# Redesigning a helical minibinder against a MarR family regulator

The target is a DNA-binding transcriptional regulator of the MarR family from Rhodoblastus acidophilus. All structures here are computed, and each change in binding is a model's estimate for that variant's interface, not a measurement.

Target sequence: MTDQAFTLDDRDYAALADFRAALRAFLAFSEARAVEVGLSPQQHQALLAIRGAPGAEATIGYVAERLILKPHSASELISRLEALDLVARRASETDRRKTTLVLTERAADLLGELSAIHREEIRRLKPLLLELLDRFG

Starting design: SFRELLRALRALMRRILNLLNQFEDVLERMAEREARAAAEGEDEDDEDEDADAAADEREYQRLDRELEAALDEFERLRRMLERARRAQ

This is the structural model for those sequences.
């Protein structure tokens, strides 16, 4: 009898399904926004990695590590971003024999737009998910 | 057991909400930084602001990956709970 207090009804399973659907839609929406501005999800993640590189020292090796890519795959990705005028190469300020990656103004603008959209969508999503969690169980 | 699955699933839902809170906090810091730069003009030699901005970008990427992984785990646990329901 007391163990039956943890039995779920159809409304509980519906809340779980709605929670999953809302979160899945949010992730799909985020990917769709990047595609609309001409970025694959992998290209978007590469730009974020370059902007976030410690000490402003983004190398192809750093991008490969962050994205879990083989070195040649990261090199090809960077070359595509360079061809799109989203990434540029320059000599490192600390070691001129080293080449670092920097974002172009165009890439910075695109990332800013995507971040703003992402922030607003999270703000809309959180109250819904909290309501579903409170109903579940 | 069914109870353990239920508790794990609730804990994961709360973890997802906590990840979203952290995500929003990072995005707010980024937006505030951009607003300050626009209002005050560019300061190209502010190394502390650059380090903070880079750290926020790394945190954004971590949270994005963790959220995707959490969704995958949520679906796994939901399916296990559904099977346990049918077995009764």
């Amino acid at each position: 009898m007391t163990d039956q207090a943890f039995t779920l009804d159809d409304r509980d399973y519906a809340a779980l399904a709605d929670f999953r659907a809302a979160l899945r839609a949010f992730l799909a929406f985020s990917e769709a926004r990047a595609v609309e501005v001409g970025l694959s999800p992998q290209q978007h993640q590469a730009l974020l990695a370059i902007r976030g590189a410690p000490g402003a020292e983004a190398t192809i090796g750093y991008v490969a590590e962050r994205l879990i890519l083989k070195p040649h795959s990261a090199s090809e990705l960077i070359s595509r971003l360079e061809a799109l005028d989203l990434v540029a190469r320059r000599a490192s300020e600390t070691d001129r024999r080293k080449t670092t990656l920097v974002l172009t103004e165009r890439a910075a603008d695109l990332l800013g737009e995507l971040s703003a959209i992402h922030r607003e969508e999270i703000r809309r999503l959180k109250p819904l998910l909290l309501e579903l969690l409170d109903r579940f169980g | 057991s069914f109870r353990e699955l239920l508790r794990a699933l609730r804990a994961l839902m709360r973890r997802i909400l906590n990840l979203l809170n952290q995500f929003e906090d990072v995005l707010e810091r980024m937006a505030e930084r951009e607003a300050r730069a626009a209002a005050e003009g560019e300061d190209e030699d502010d190394e502390d602001e650059d380090a903070d901005a880079a750290a926020d970008e790394r945190e954004y990427q971590r949270l994005d990956r963790e959220l995707e992984a959490a969704l995958d785990e949520f679906e796994r646990l939901r399916r296990m709970l559904e099977r346990a329901r049918r077995a009764q």

The 88-residue binder lays two helices against a largely helical surface. Its first helix runs from target Phe6 and Leu8 along the stretch from Phe136 back to Ser115. Its second passes target Gly52 and Leu48, then follows the helix from Leu27 back to Asp10.

## Leu71Gln

Leu71Gln is predicted to bind more tightly and becomes the current lead. In the second helix, leucine touches target Leu23, Arg24 and Leu27, while glutamine keeps just the leucines. A polar tip may suit this partly charged neighborhood, though the contacts offer no clear explanation.

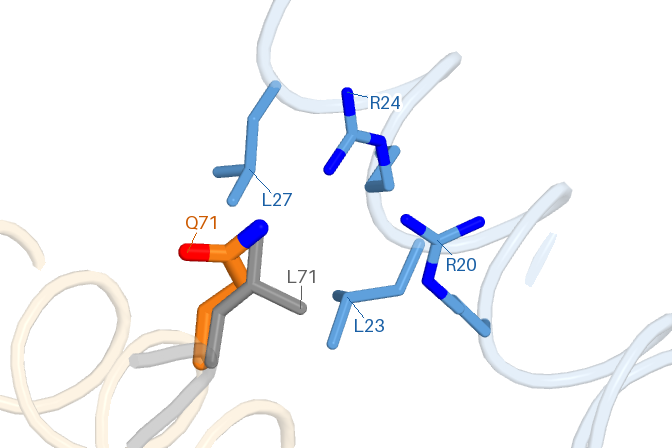
Leu71Gln beside target Arg20, Leu23, Arg24 and Leu27, with the old side chain gray, the new one orange and target residues blue. Each close-up shows one of several predicted models, with close polar atoms joined by dashes; the text goes by what most predictions agree on, which may be fewer bonds.

## Gln71Leu + Arg78Asp

The predicted effect of Gln71Leu + Arg78Asp is negative. Leucine regains target Arg24, and Asp78 swaps a like-charge encounter with target Arg20 for a salt bridge, while binder Glu75 loses its own bridge there. Undoing the previous gain may outweigh the better charge match.

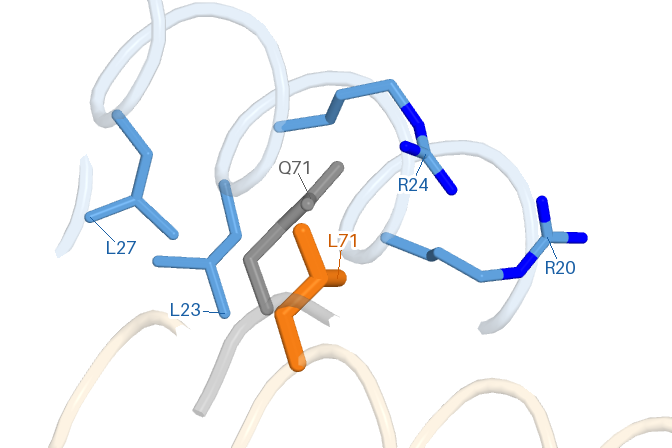
Gln71Leu with target Arg20, Leu23, Arg24 and Leu27.

## Ala54Thr

Ala54Thr leaves predicted binding about the same, so alanine stays. In the second helix, threonine keeps the contact with target Gly52, hydrogen-bonds to its backbone and reaches target Pro54. Binder Arg58 and Asp64 lose hydrogen bonds, which may cancel the benefit.

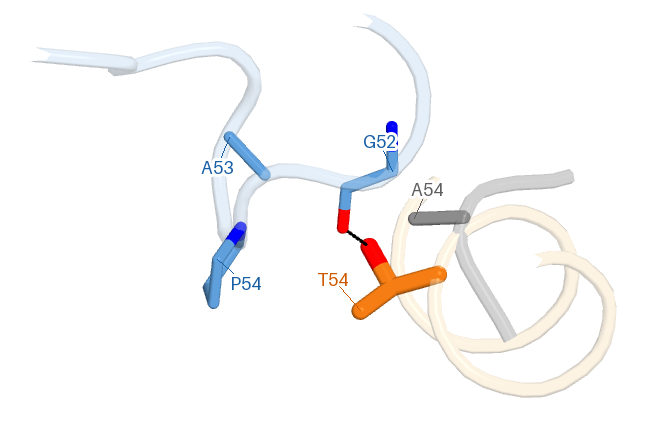
Ala54Thr with target Gly52, Ala53 and Pro54.

## Arg3Met + Ile16Leu

With Arg3Met + Ile16Leu, the design is predicted to bind more weakly. In the first helix, position 3 shifts from target Phe6 to Asp3, while Leu16 touches target Phe19 and Leu23 just as isoleucine does. Nearby, binder Met13 slips off Phe19. Packing may be disturbed, but neither replacement can be singled out.

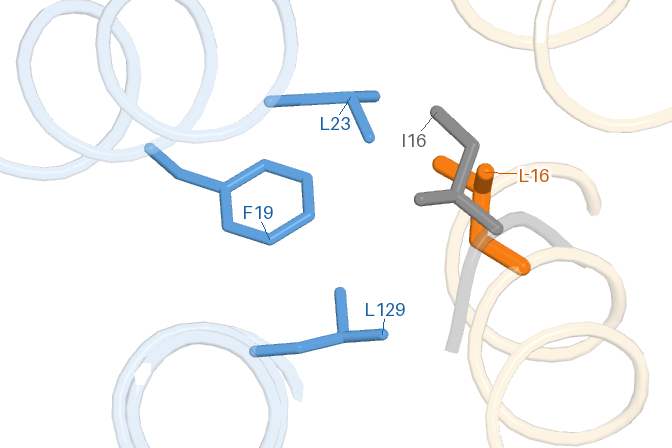
Ile16Leu with target Phe19, Leu23 and Leu129.

## Phe2Val + Asn21Asp + Glu24Tyr

Phe2Val + Asn21Asp + Glu24Tyr has a negative predicted effect. Val2 loses hold of target Leu8, and Asp21 turns a hydrogen bond with target Lys126 into a salt bridge. Tyr24 rests on target Arg119 and Ile122 but gives up glutamate's bridges to Arg123 and Lys126. Binder Glu28 also leaves Arg123, so this basic patch is probably less well matched.

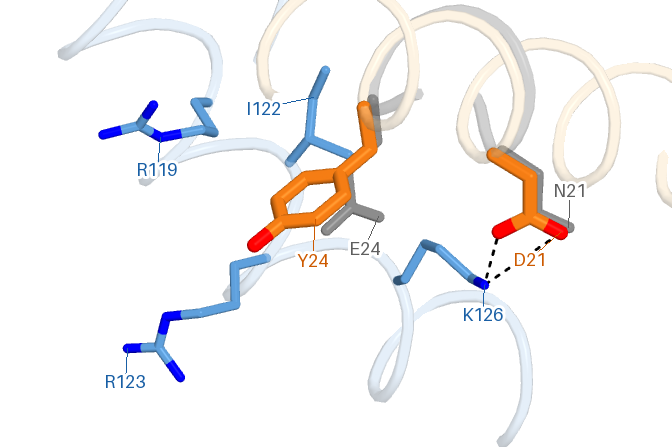
Glu24Tyr and Asn21Asp with target Arg119, Ile122, Arg123 and Lys126.

## Leu17Ala + Leu20Asn

Leu17Ala + Leu20Asn is predicted to bind far more weakly, and the binder can no longer be placed reliably. In the current lead, Leu17 meets target Leu129, Leu130 and Leu133, and Leu20 meets target Ile122, Leu125 and Lys126. Shrinking one and making the other polar probably undermines the first helix's hydrophobic footing.

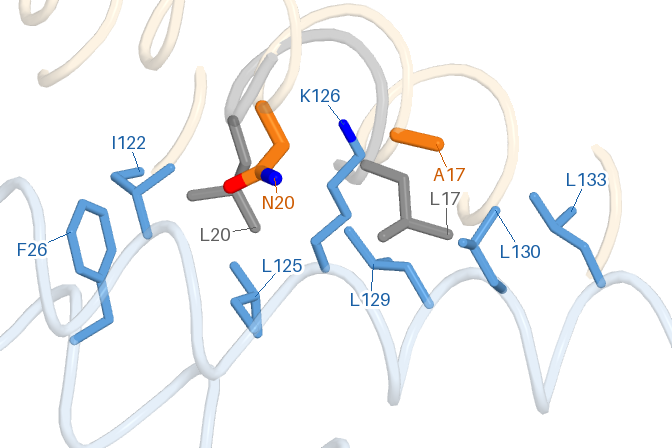
Leu20Asn and Leu17Ala with target Phe26, Ile122, Leu125, Lys126, Leu129, Leu130 and Leu133.

## Leu6Val + Arg78Glu + Leu81Met

The predicted effect of Leu6Val + Arg78Glu + Leu81Met is positive, and all three enter the current lead. Val6 adds target Phe136 to its contacts with Phe6 and Leu8. Met81 settles against target Tyr13 and Leu16, which leucine only grazes. Glu78 replaces repulsion from target Arg20 with a salt bridge, although binder Glu75 again loses its own. Both packing and charge may contribute.

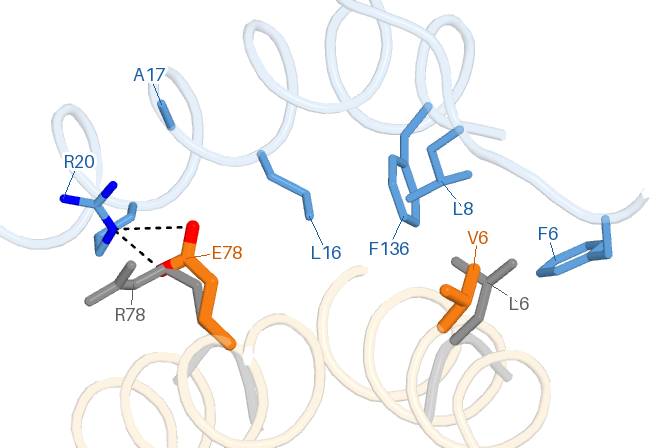
Leu6Val and Arg78Glu with target Phe6, Leu8, Leu16, Ala17, Arg20 and Phe136.

## Ser1Gly + Glu34Phe

Ser1Gly + Glu34Phe is predicted to bind more tightly, and both are carried forward. Position 1 has no lasting target contact before or after. Glu34, late in the first helix, has none either, but phenylalanine nestles among target Leu48, Arg51, Ala108, Leu111 and Gly112, while binder Glu57 loses its bridge to Arg51. Covering this mostly nonpolar patch is a plausible explanation, though neither replacement is tested alone.

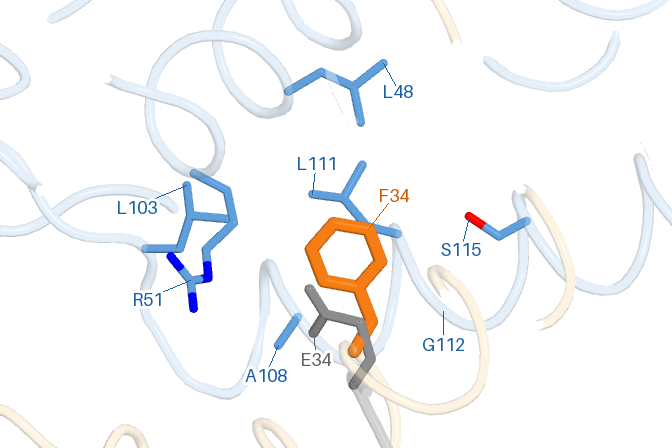
Glu34Phe with target Leu48, Arg51, Leu103, Ala108, Leu111, Gly112 and Ser115, the old binder overlaid on the new pose.

## Ile16Phe + Ala37Val + Glu57Asp

For Ile16Phe + Ala37Val + Glu57Asp, the predicted effect is negative. Phe16 extends to target Leu129, and Val37 loses alanine's faint contact with target Glu105 and Ala108. The shorter Asp57 bridges to target Arg51 instead of Arg66. Binder Phe34 loses target Leu48 and Ala108, suggesting that the combination unsettles the ring.

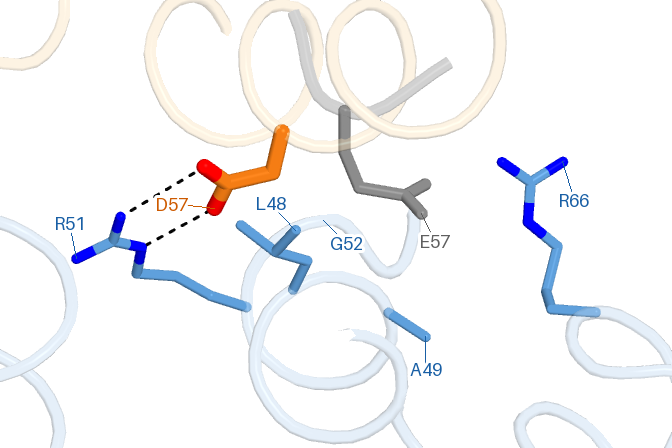
Glu57Asp with target Leu48, Ala49, Arg51, Gly52 and Arg66.

## Phe2Met + Met13Leu + Asp43Pro

Weaker binding is predicted for Phe2Met + Met13Leu + Asp43Pro. Met2 only brushes target Phe6 and Leu8, where the ring sits firmly. Leu13 gains target Leu129 and Leu132 but loses Phe136, and binder Arg10 lets go of target Leu133. Loop position 43 stays clear of the target. The first helix may fit less snugly.

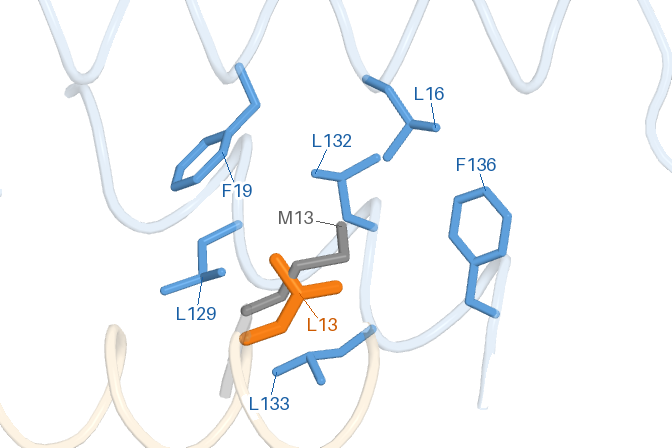
Met13Leu with target Leu16, Phe19, Leu129, Leu132, Leu133 and Phe136.

## Phe2Val + Arg10Lys + Phe34Val

Phe2Val + Arg10Lys + Phe34Val is predicted to bind more weakly. Val2 keeps target Phe6 but loses Leu8. Lys10 hydrogen-bonds to the backbone of target Phe136, whereas arginine also reaches that of Leu133. Val34 all but vacates the patch that phenylalanine covers. Each smaller side chain gives something up, so the cost may be shared.

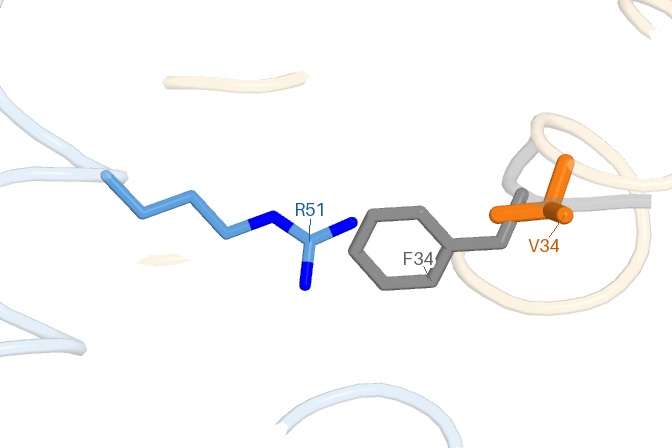
Phe34Val with target Arg51, the old binder overlaid on the new pose.

## Phe74Tyr

Phe74Tyr is essentially neutral in the prediction and is not kept. Both rings lie against target Leu16, Phe19 and Arg20 from the second helix. Tyrosine adds a hydrogen bond to the Leu16 backbone, but binder Gln71 loses one that it makes to the Arg20 backbone in the current lead, perhaps an even trade.

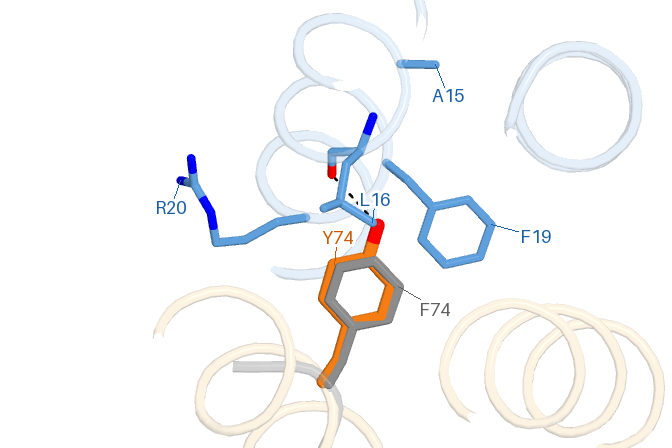
Phe74Tyr with target Ala15, Leu16, Phe19 and Arg20.

## Phe23Leu + Phe74Tyr

The predicted effect turns negative with Phe23Leu + Phe74Tyr. Tyr74 makes the same contacts as before, and its neutrality alone points to position 23. There, in the first helix, phenylalanine spans target Phe26, His118 and Ile122, while leucine reaches only Ile122. The space seems to need the larger ring.

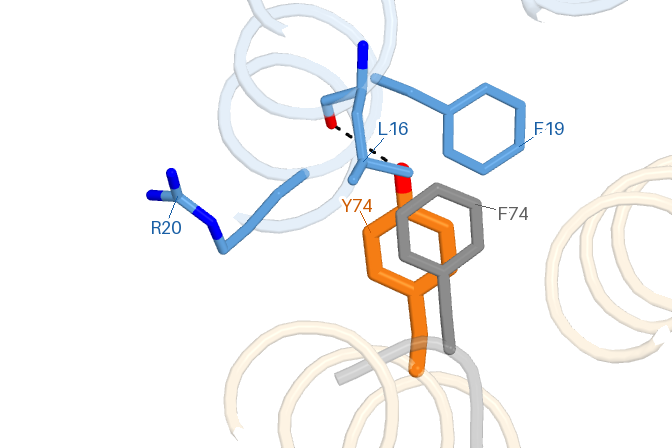
Phe74Tyr with target Leu16, Phe19 and Arg20.

## Asp72Ile + Phe74Tyr + Arg85Lys

Predicted binding hardly moves with Asp72Ile + Phe74Tyr + Arg85Lys, and the current lead stands. Position 72 never settles on the target, and Tyr74 repeats its backbone hydrogen bond. Lys85 stays on target Tyr13 but lacks arginine's salt bridge to Asp10, suggesting that this outlying bridge matters little.

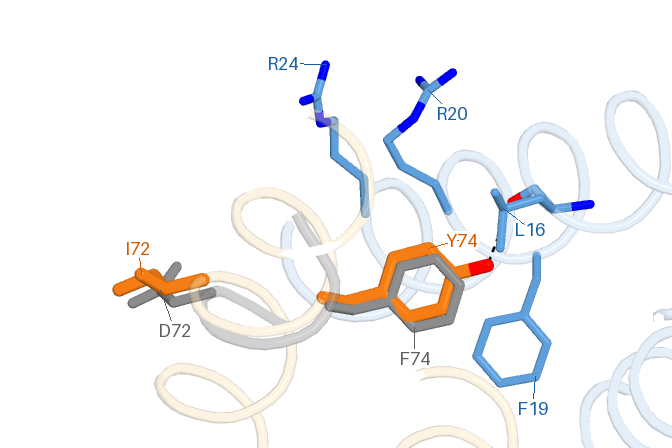
Phe74Tyr and Asp72Ile with target Leu16, Phe19, Arg20 and Arg24.

## Glu68Arg

Glu68Arg is predicted to bind more weakly. In the second helix, arginine keeps the contact with target Leu27 and adds a salt bridge to Glu31. However, binder Arg65 now lies near target Arg66, and binder Phe34 loses target Leu48. These shifts, or extra positive charge near target Arg24, may outweigh the bridge.

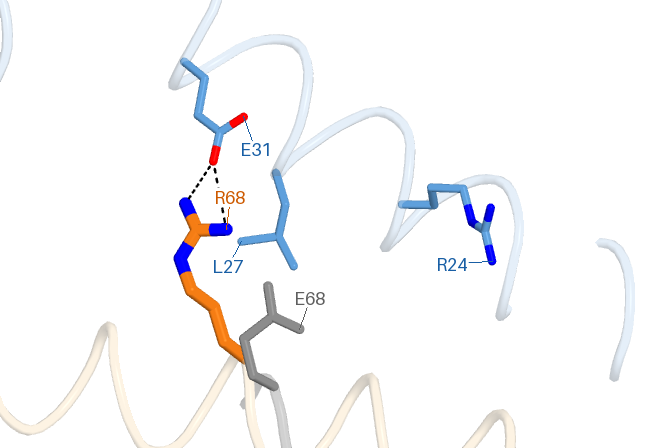
Glu68Arg with target Arg24, Leu27 and Glu31.

## Asn21Gln + Arg58Lys

Asn21Gln + Arg58Lys makes little predicted difference and is not adopted. Gln21 preserves the hydrogen bond to target Lys126, and Lys58 gives up only a glancing contact with target Gly52. Both retain the original chemistry, which probably explains the tolerance.

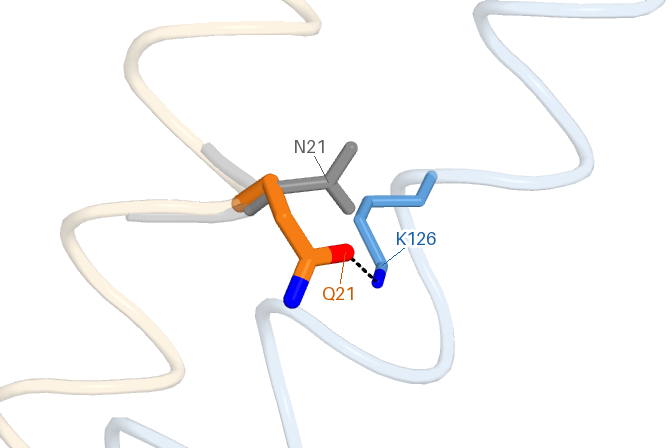
Asn21Gln with target Lys126.

## Leu20Asp + Gly41His + Leu67Phe

The predicted effect of Leu20Asp + Gly41His + Leu67Phe is strongly negative, leaving no trustworthy binding arrangement. In the current lead, Leu20 sits among target Phe26, Ile122, Leu125 and Lys126, loop residue Gly41 grazes target Glu105, and Leu67 skims target Phe26 and Leu27. Burying a charge at position 20 would be costly and fits the earlier result with asparagine, but the bulkier replacements could also contribute.

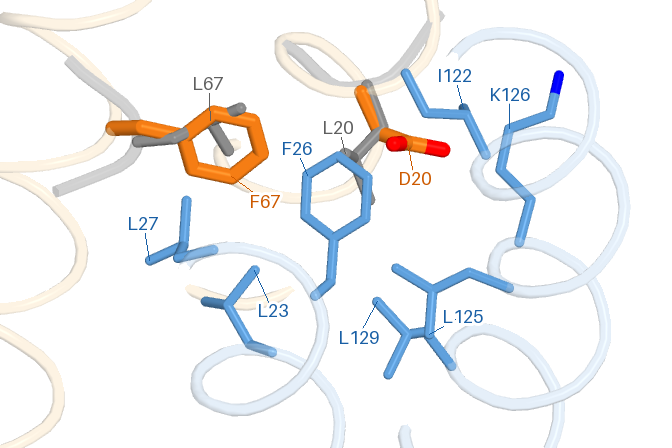
Leu20Asp and Leu67Phe with target Leu23, Phe26, Leu27, Ile122, Leu125, Lys126 and Leu129, the variant overlaid on the earlier design's pose.

## What this target wants from a binder

The best design carries Ser1Gly + Leu6Val + Glu34Phe + Leu71Gln + Arg78Glu + Leu81Met. Its interface is modelled with confidence, and it is predicted to bind far more tightly than the start.

Final design: GFRELVRALRALMRRILNLLNQFEDVLERMAERFARAAAEGEDEDDEDEDADAAADEREYQRLDRELEAAQDEFERLERMMERARRAQ

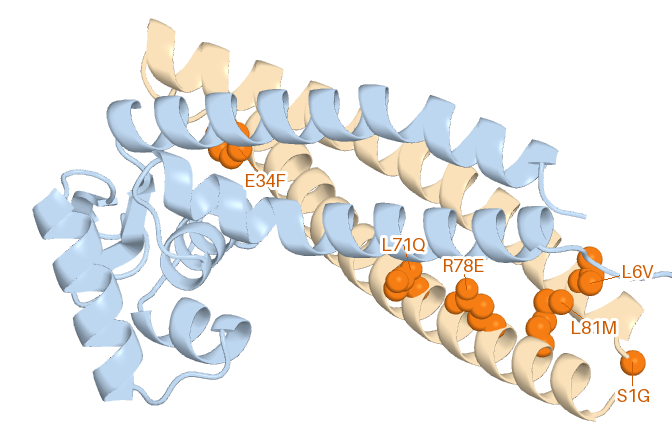
The final complex, with the target pale blue, the binder pale orange and side chains that differ from the start as orange spheres.

The predictions favor a hydrophobic face along the binder's first helix, centered on Leu17 and Leu20 and supported by Val6, Met13 and Ile16. Aromatic rings suit binder positions 2, 23 and 34, the last covering the patch around target Leu48 and Leu111. On the second helix, position 74 accepts phenylalanine or tyrosine, position 71 prefers glutamine to leucine, and Met81 lies against target Tyr13.

Around this core, the favored design offers binder Glu24, Glu28, Glu75 and Glu78 to target Lys126, Arg119, Arg24 and Arg20, respectively, while binder Arg10 bonds to the target backbone at Leu133 and Phe136. Many of these preferences come from combined replacements and remain tentative individually.

The predictions argue against polar residues at binder position 20, smaller side chains in place of the rings, and arginine at position 68. They also caution against prizing a new hydrogen bond or salt bridge before checking which contacts are lost with it.